The target was an HK97-gp10 family putative phage morphogenesis protein from Peptostreptococcaceae: MEIKITSDAEKILKKFNNTATVEKDVSKLVKDTLYNIEKDAKRDCPVDTGRLRGSITTNIISTYSGEVGTNVEYADYVNSGTRYQEAQPYFDSAVENNEDKFNDTLDEIIERLLE

The starting binder was a nanobody: QVQLVESGGGLVQAGGSLRLSCAASGNLRSFSIVGWYRQTPGSQRELVATIVRVRGRFAGNTNYVDSVKGRFTISGDNAKNTVYLQMSSLKPEDTAVYYCNLGRLTLRGGGLEEYWGQGTQVTVSS

Computed backbone of the complex, before any changes:
Amino acid sequence: MEIKITSDAEKILKKFNNTATVEKDVSKLVKDTLYNIEKDAKRDCPVDTGRLRGSITTNIISTYSGEVGTNVEYADYVNSGTRYQEAQPYFDSAVENNEDKFNDTLDEIIERLLE
Amino acid sequence: QVQLVESGGGLVQAGGSLRLSCAASGNLRSFSIVGWYRQTPGSQRELVATIVRVRGRFAGNTNYVDSVKGRFTISGDNAKNTVYLQMSSLKPEDTAVYYCNLGRLTLRGGGLEEYWGQGTQVTVSS
């Protein structure tokens, strides 16, 4: 299974006629958020699946894009559960825990541009 | 989930005015860029104007394509979650289907969420 989170801010930011400073701040936000998702997913990953926890990695693809995921074949079953195994949503929870902070920080970056 | 509904298009003589409306509903979130695009047959959609929405409010930062500067004004009504395009000094070249667009960043679904309205026709006769 592969779970990817990507952010492509370039299309949105071109609409601002933006500066290099705003682009740098958004790029840092994307990178920091992806690494925090990795950290939280590893923390909350069931310990009896140490192979799964060790496989969770972040790959930065471009200035505004990256992914956090794993190629371990049973990762989705652990996260989402089956009819025989209760869900342990370590990855979905990591994403949810970081959404508000991402949005708040993005608002701060944009507000500085508008002032 | 966001829905965008355009209205206000129609037929108008050159030199005339129209006001387009884009009513947005659903989960609008705190940050988005809302705007108008236009398209003629055989061409790609062209950006016309944008307005920033931040902390749930239209912020007044606007951007326009050069061909409409001084003639078109984009604005937002926070209470109605509605964006307007006031078009004046209309030219036959402004004839197109006008689409409302809302774009924002998200951690899910590929990082970009984008929504389009159905479009409203503007026809400027000479």

The site was mostly helical. On the target, Ile12, Phe16, Phe102, Leu106, Ile110 and Leu114 offered hydrophobic surface, bordered by Lys15 and the acidic Glu99, Asp107 and Glu111. The nanobody met it with all three CDR loops and some framework. Numbering runs sequentially along each chain, without an antibody scheme.

Every structure and outcome here is a computed prediction, and none was measured. Each step placed substitutions in the baseline, the best binder up to that point.

In step 1, the Phe31→Arg/Glu114→Tyr variant, the binder's predicted hold on the target was weaker. Phe31 in CDR1 had rested against the target's Ile12, Leu106 and Ile110, while Glu114 in CDR3 had no steady partner. The variant could not be placed reliably. A charge on that greasy patch may have been costly, though either substitution could be responsible.

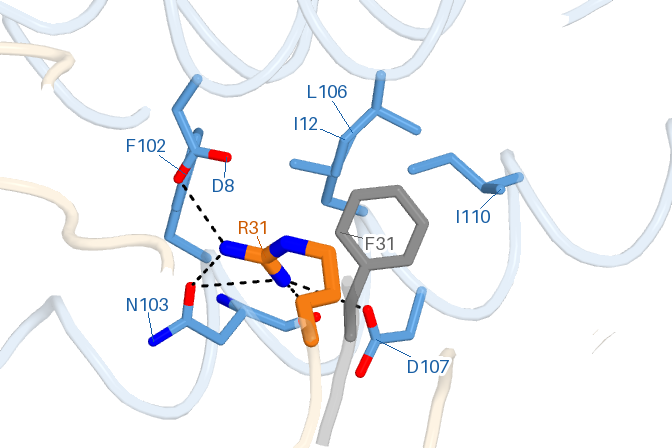
Phe31→Arg near the target's Ile12, Leu106 and Ile110, with the old side chain gray, the new one orange and target residues blue. Dashes in these pictures mark polar contacts in a single prediction; the description keeps to bonds found in a majority of the models.

The thing to know about step 2, Phe31→Met/Leu107→Val, is that it left the predicted interaction about the same. Met31 kept the target's Leu106 and Ile110, traded Ile12 for Phe16, and hydrogen-bonded to Asp107 through its backbone. In CDR3, Leu107 had reached the target's Ile5, Thr33, Glu99 and Phe102, but the shorter valine retained only Phe102. Gains and losses may have cancelled, and neither substitution was kept.

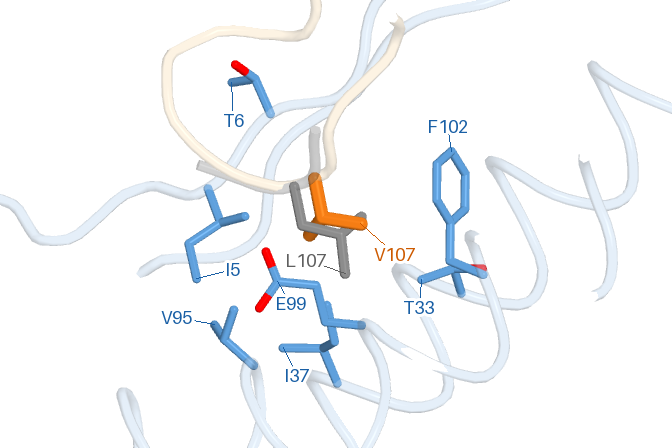
Leu107→Val among the target's Ile5, Thr33, Glu99 and Phe102.

The way I see it, step 3, Val52→Phe/Ala59→Trp, was close to a non-event for predicted binding. Both positions lie in CDR2. Phe52 extended valine's contact with the target's Phe16 to Ile110, Leu113 and Leu114, and Trp59 leaned on Leu114, which alanine had only grazed. However, the binder's Val54 let go of the target's Ile110 and Glu111, so the bulk seemed to redistribute contact. The baseline stood.

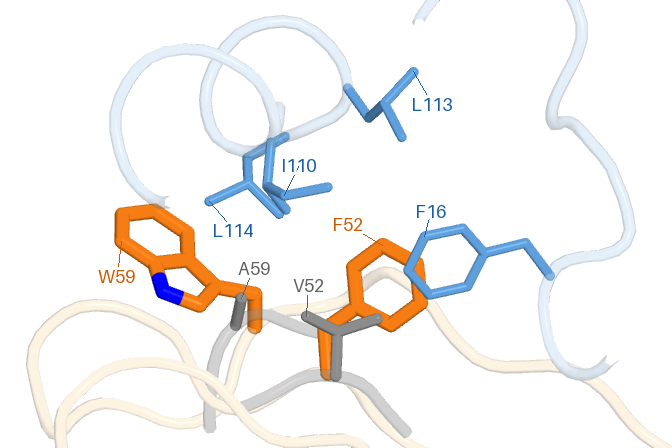
Val52→Phe/Ala59→Trp beside the target's Phe16, Ile110, Leu113 and Leu114.

After step 4, Arg55→Met/Glu114→Asp, the computed affinity was lower. Arg55 in CDR2 had lain against the target's Asp107 and formed a salt bridge with Glu111. Methionine cannot make that bridge, a plausible cost, but the variant's pose was uncertain and the shortened acid at binder position 114 may also have mattered.

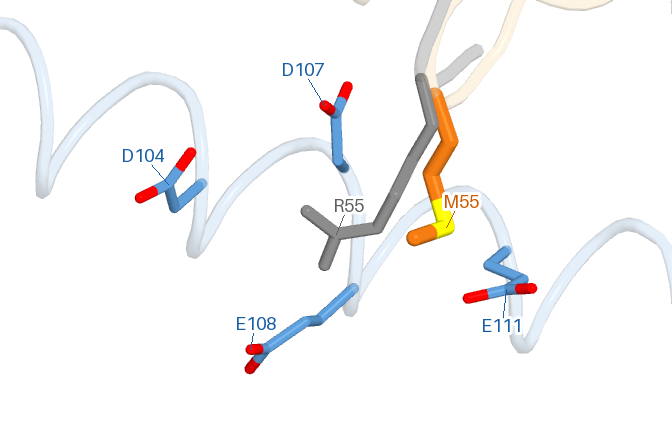
Arg55→Met near the target's Asp107 and Glu111.

Think of step 5, Val52→Asp/Arg55→Tyr, as a large downgrade to predicted binding. No dependable arrangement emerged. The pair put a carboxylate where valine had met the target's Phe16 and again removed the positive partner of its Glu111. Both look chemically unfavorable, and their effects could not be separated.

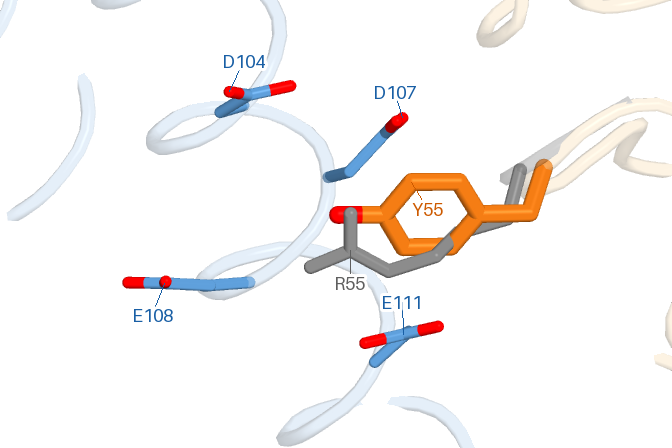
Arg55→Tyr near the target's Asp107 and Glu111, with the variant laid onto the earlier design's pose.

With Phe31→Tyr/Gly111→Asp in step 6, the modelled hold was weaker. Tyrosine added a hydroxyl to a ring with hydrophobic neighbors, while aspartate replaced a flexible CDR3 glycine that had skimmed the target's Thr6. Either might have been hard to accommodate, but the pose was too doubtful to tell.

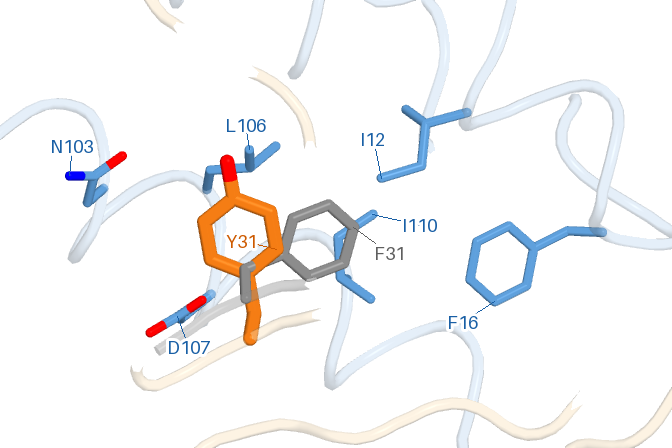
Phe31→Tyr near the target's Ile12, Leu106 and Ile110.

What mattered about step 7, Arg104→Pro, was that it greatly weakened the predicted interaction. This CDR3 arginine had only brushed the target's Ile12, so lost contact explains little, and the variant gave no trustworthy pose. Proline restricts the backbone and lacks an amide hydrogen, so it may have distorted the loop.

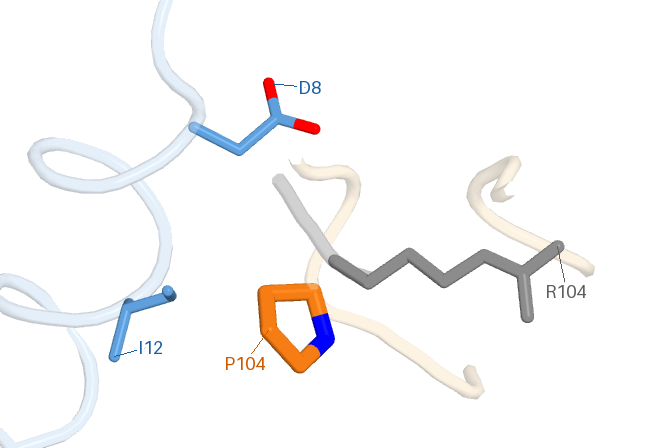
Arg104→Pro near the target's Asp8 and Ile12.

As I read it, step 8, Gly103→Leu/Gly111→His, was a large loss for predicted binding. These CDR3 glycines had sat lightly against the target's Ile12 and Thr6, respectively, and the variant's placement was unresolved. Bulky side chains may have lacked room at one or both positions.

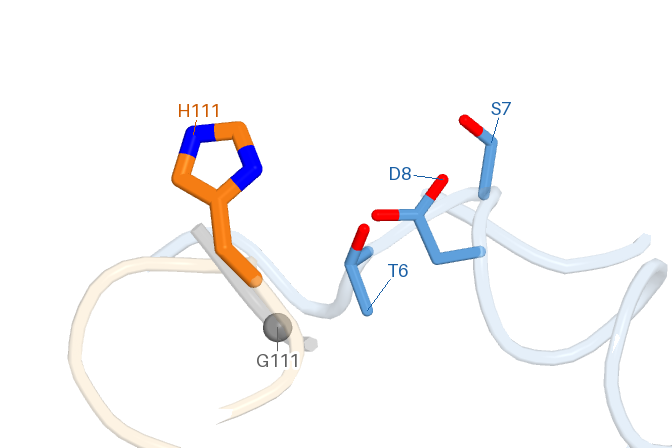
Gly111→His beside the target's Thr6, Ser7 and Asp8.

After step 9, Arg108→Pro, the expected affinity was about the same. Arg108 in CDR3 had touched the target's Val95 and formed salt bridges with Glu96 and Glu99. Proline instead nestled against the target's Thr33, Ile37, Val95 and Glu99, with a backbone hydrogen bond to Ser7. The binder's Glu114 also paired with the target's Lys15, although its Gly110 lost a hydrogen bond to Thr6. New contacts apparently offset the lost ones, and the substitution was not kept.

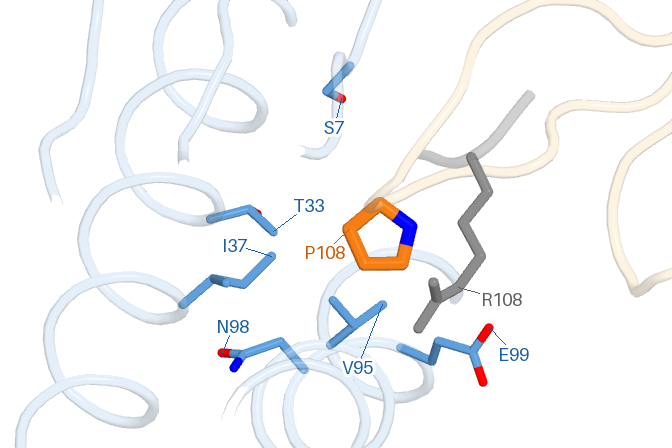
Arg108→Pro among the target's Ser7, Thr33, Ile37, Val95 and Glu99, with the old binder laid onto the new pose.

Think of step 10, Val52→Ile/Gly103→Ala, as an upgrade to predicted binding. Ile52 kept the target's Phe16 and reached Leu114 as well. Ala103 lightly touched the target's Ile12 and Lys15, and the binder's Glu114 gained a salt bridge with that lysine. Each substitution added just one carbon, perhaps filling space without crowding, though neither can take sole credit. Both entered the baseline.

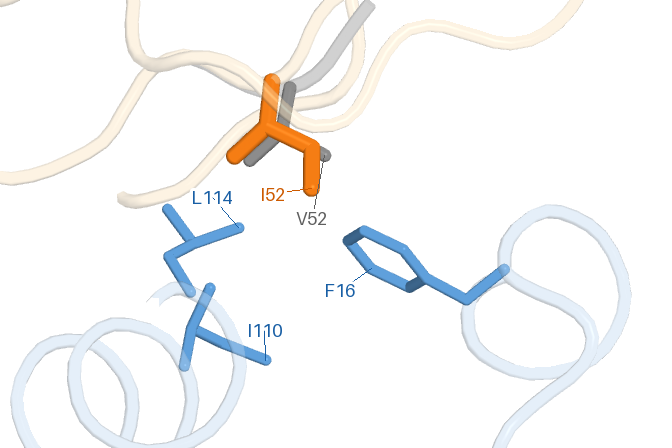
Val52→Ile beside the target's Phe16, Ile110 and Leu114.

In step 11, the Ser30→His variant, the binder's predicted hold was stronger. Ser30 in CDR1 had hydrogen-bonded to the target's Asp107 at the start, but in the current baseline it hardly reached that residue or Asn103. Histidine lay against both and hydrogen-bonded to Asp107. A longer polar side chain seemed to suit this edge of the site, and His30 was carried forward.

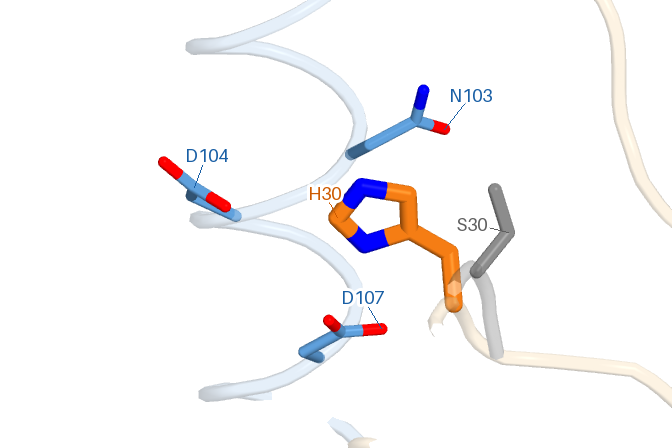
Ser30→His beside the target's Asn103 and Asp107.

The point about step 12, Arg104→Ser, is that it weakened the modelled interaction. Serine grazed the target's Ile12 just as arginine had. Elsewhere, the binder's Ile52 and Val54 gained the target's Ile110, but His30 lost its contacts with Asn103 and Asp107. Since serine and proline both fared worse, Arg104 may have supported the binder's shape or positioning indirectly.

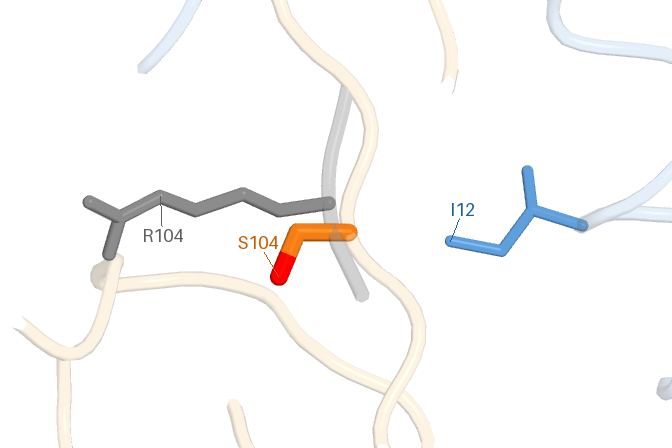
Arg104→Ser near the target's Ile12.

To my eye, step 13, Ile52→Thr/Leu105→Phe, made little difference to predicted binding. Thr52 kept the target's Leu114 but lost Phe16. In CDR3, Phe105 retained the target's Phe102 and Leu106 while exchanging Ala9 and Ile12 for Leu13. The binder's Arg57 also lost a salt bridge with the target's Glu111. The contacts do not readily explain the even result, and the baseline stayed.

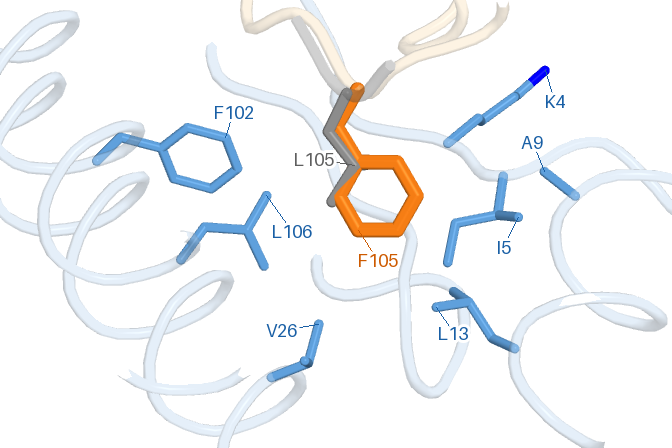
Leu105→Phe among the target's Ala9, Leu13, Phe102 and Leu106.

After step 14, Arg53→Leu/Thr106→Ser, the computed affinity was higher. Arg53 in CDR2 had lacked a steady partner, and leucine just reached the target's Ile110. In CDR3, position 106 remained marginal, brushing the target's Ser7 and Phe102 instead of Thr6 and Ser7. Around them, the binder's Ser32, Ile52 and Ala59 gained the target's Ile110, Leu113 and Leu114, respectively, while Phe31 left Ile12 and Leu106. The benefit may have come from this reseating, and both substitutions joined the baseline.

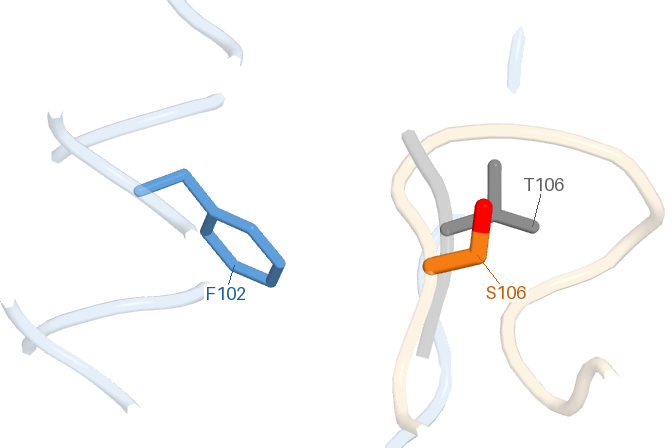
Thr106→Ser near the target's Phe102.

Step 15, Arg55→Pro/Ala59→Ser, amounted to a downgrade in predicted binding. Pro55 still touched the target's Asp107 but could not bridge to Glu111, and the more polar Ser59 drew back from Leu114. The binder's Ile52 and Asn61 also lost the target's Leu113. Every variant lacking Arg55 had fared worse, suggesting that its charge mattered, although each carried a second substitution.

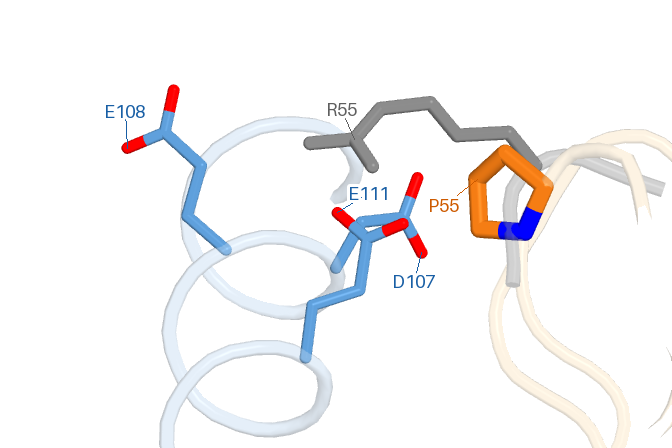
Arg55→Pro near the target's Asp107 and Glu111.

With Ser32→Arg in step 16, the predicted hold was weaker. Ser32 in CDR1 had sat against the target's Ile110. Arginine reached the target's Ile12 and Leu106, hydrogen-bonded to Asn103 and formed a salt bridge with Asp107. Yet the binder's His30 lost its hydrogen bond to that aspartate, and its Asn101 and Ala103 lost the target's Lys15. The attractive new contacts apparently displaced more useful ones.

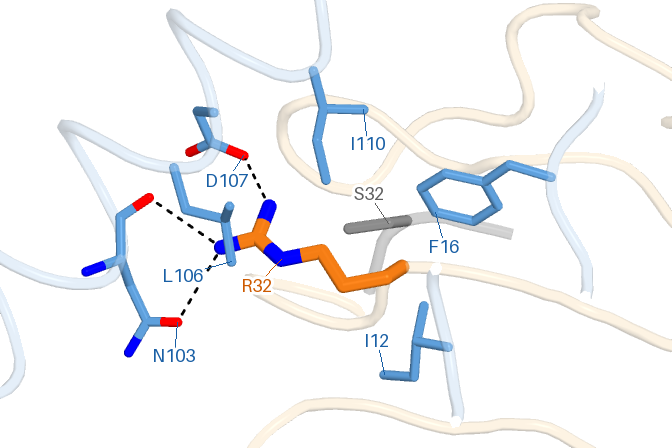
Ser32→Arg among the target's Ile12, Asn103, Leu106, Asp107 and Ile110.

The thing to know about step 17, Ile52→Val/Leu53→Arg, is that it weakened the predicted interaction. Both positions returned to their starting residues. Val52 kept the target's Phe16 and Leu114 but lost Leu113, and Arg53 again found no steady partner. The binder's Phe31 regained the target's Ile12 and Leu106, while Ser32 left Ile110. With Ser106 still present, this suggested that the CDR2 pair helped maintain the seating seen in step 14.

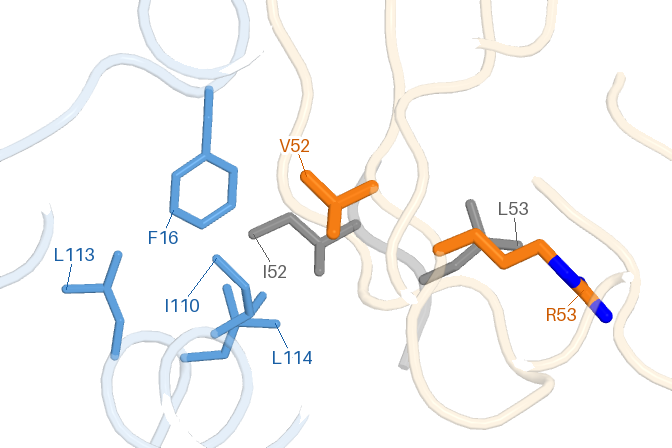
Ile52→Val/Leu53→Arg beside the target's Phe16, Ile110, Leu113 and Leu114.

The best design overall came from step 14 and carried Ser30→His/Val52→Ile/Arg53→Leu/Gly103→Ala/Thr106→Ser. Its interface was modelled with confidence, and its predicted binding was far better than the starting nanobody's.

Its sequence was: QVQLVESGGGLVQAGGSLRLSCAASGNLRHFSIVGWYRQTPGSQRELVATIILVRGRFAGNTNYVDSVKGRFTISGDNAKNTVYLQMSSLKPEDTAVYYCNLARLSLRGGGLEEYWGQGTQVTVSS

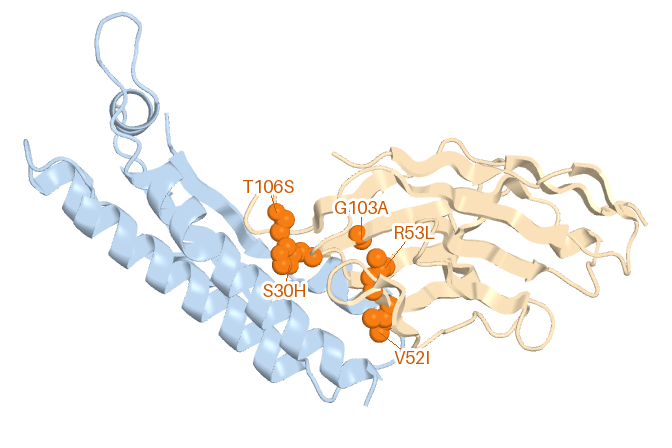
The whole final complex, with the target pale blue, the binder pale orange and side chains that differ from the start as orange spheres.

For this target, the predictions favor hydrophobic side chains of moderate size at the center. The binder's Ile52 covered the target's Phe16, Leu113 and Leu114, with Leu53 and Ala59 nearby. Its Leu105, Leu107 and Leu112 together covered the target's Ala9, Ile12, Phe102 and Leu106. Variants with larger aromatics at binder positions 52, 59 or 105 brought no net gain.

Around that center, they favor matched polar partners: the binder's His30 for the target's Asp107, and Arg55 for Glu111. The target's Lys15 took hydrogen bonds from the binder's Tyr37 and Asn101 and a salt bridge from Glu114. The binder's Arg108 paired with the target's Glu99, though proline served about as well.

The predictions also favor keeping Arg104 despite its slight contact, and a small residue at binder position 32. On the less certain evidence of paired substitutions, they argue against charge at binder positions 31 and 52, a hydroxyl on Phe31, bulk at 103, and replacing Arg55, Gly111 or Glu114. Above all, they favor new contacts that leave the useful existing ones in place.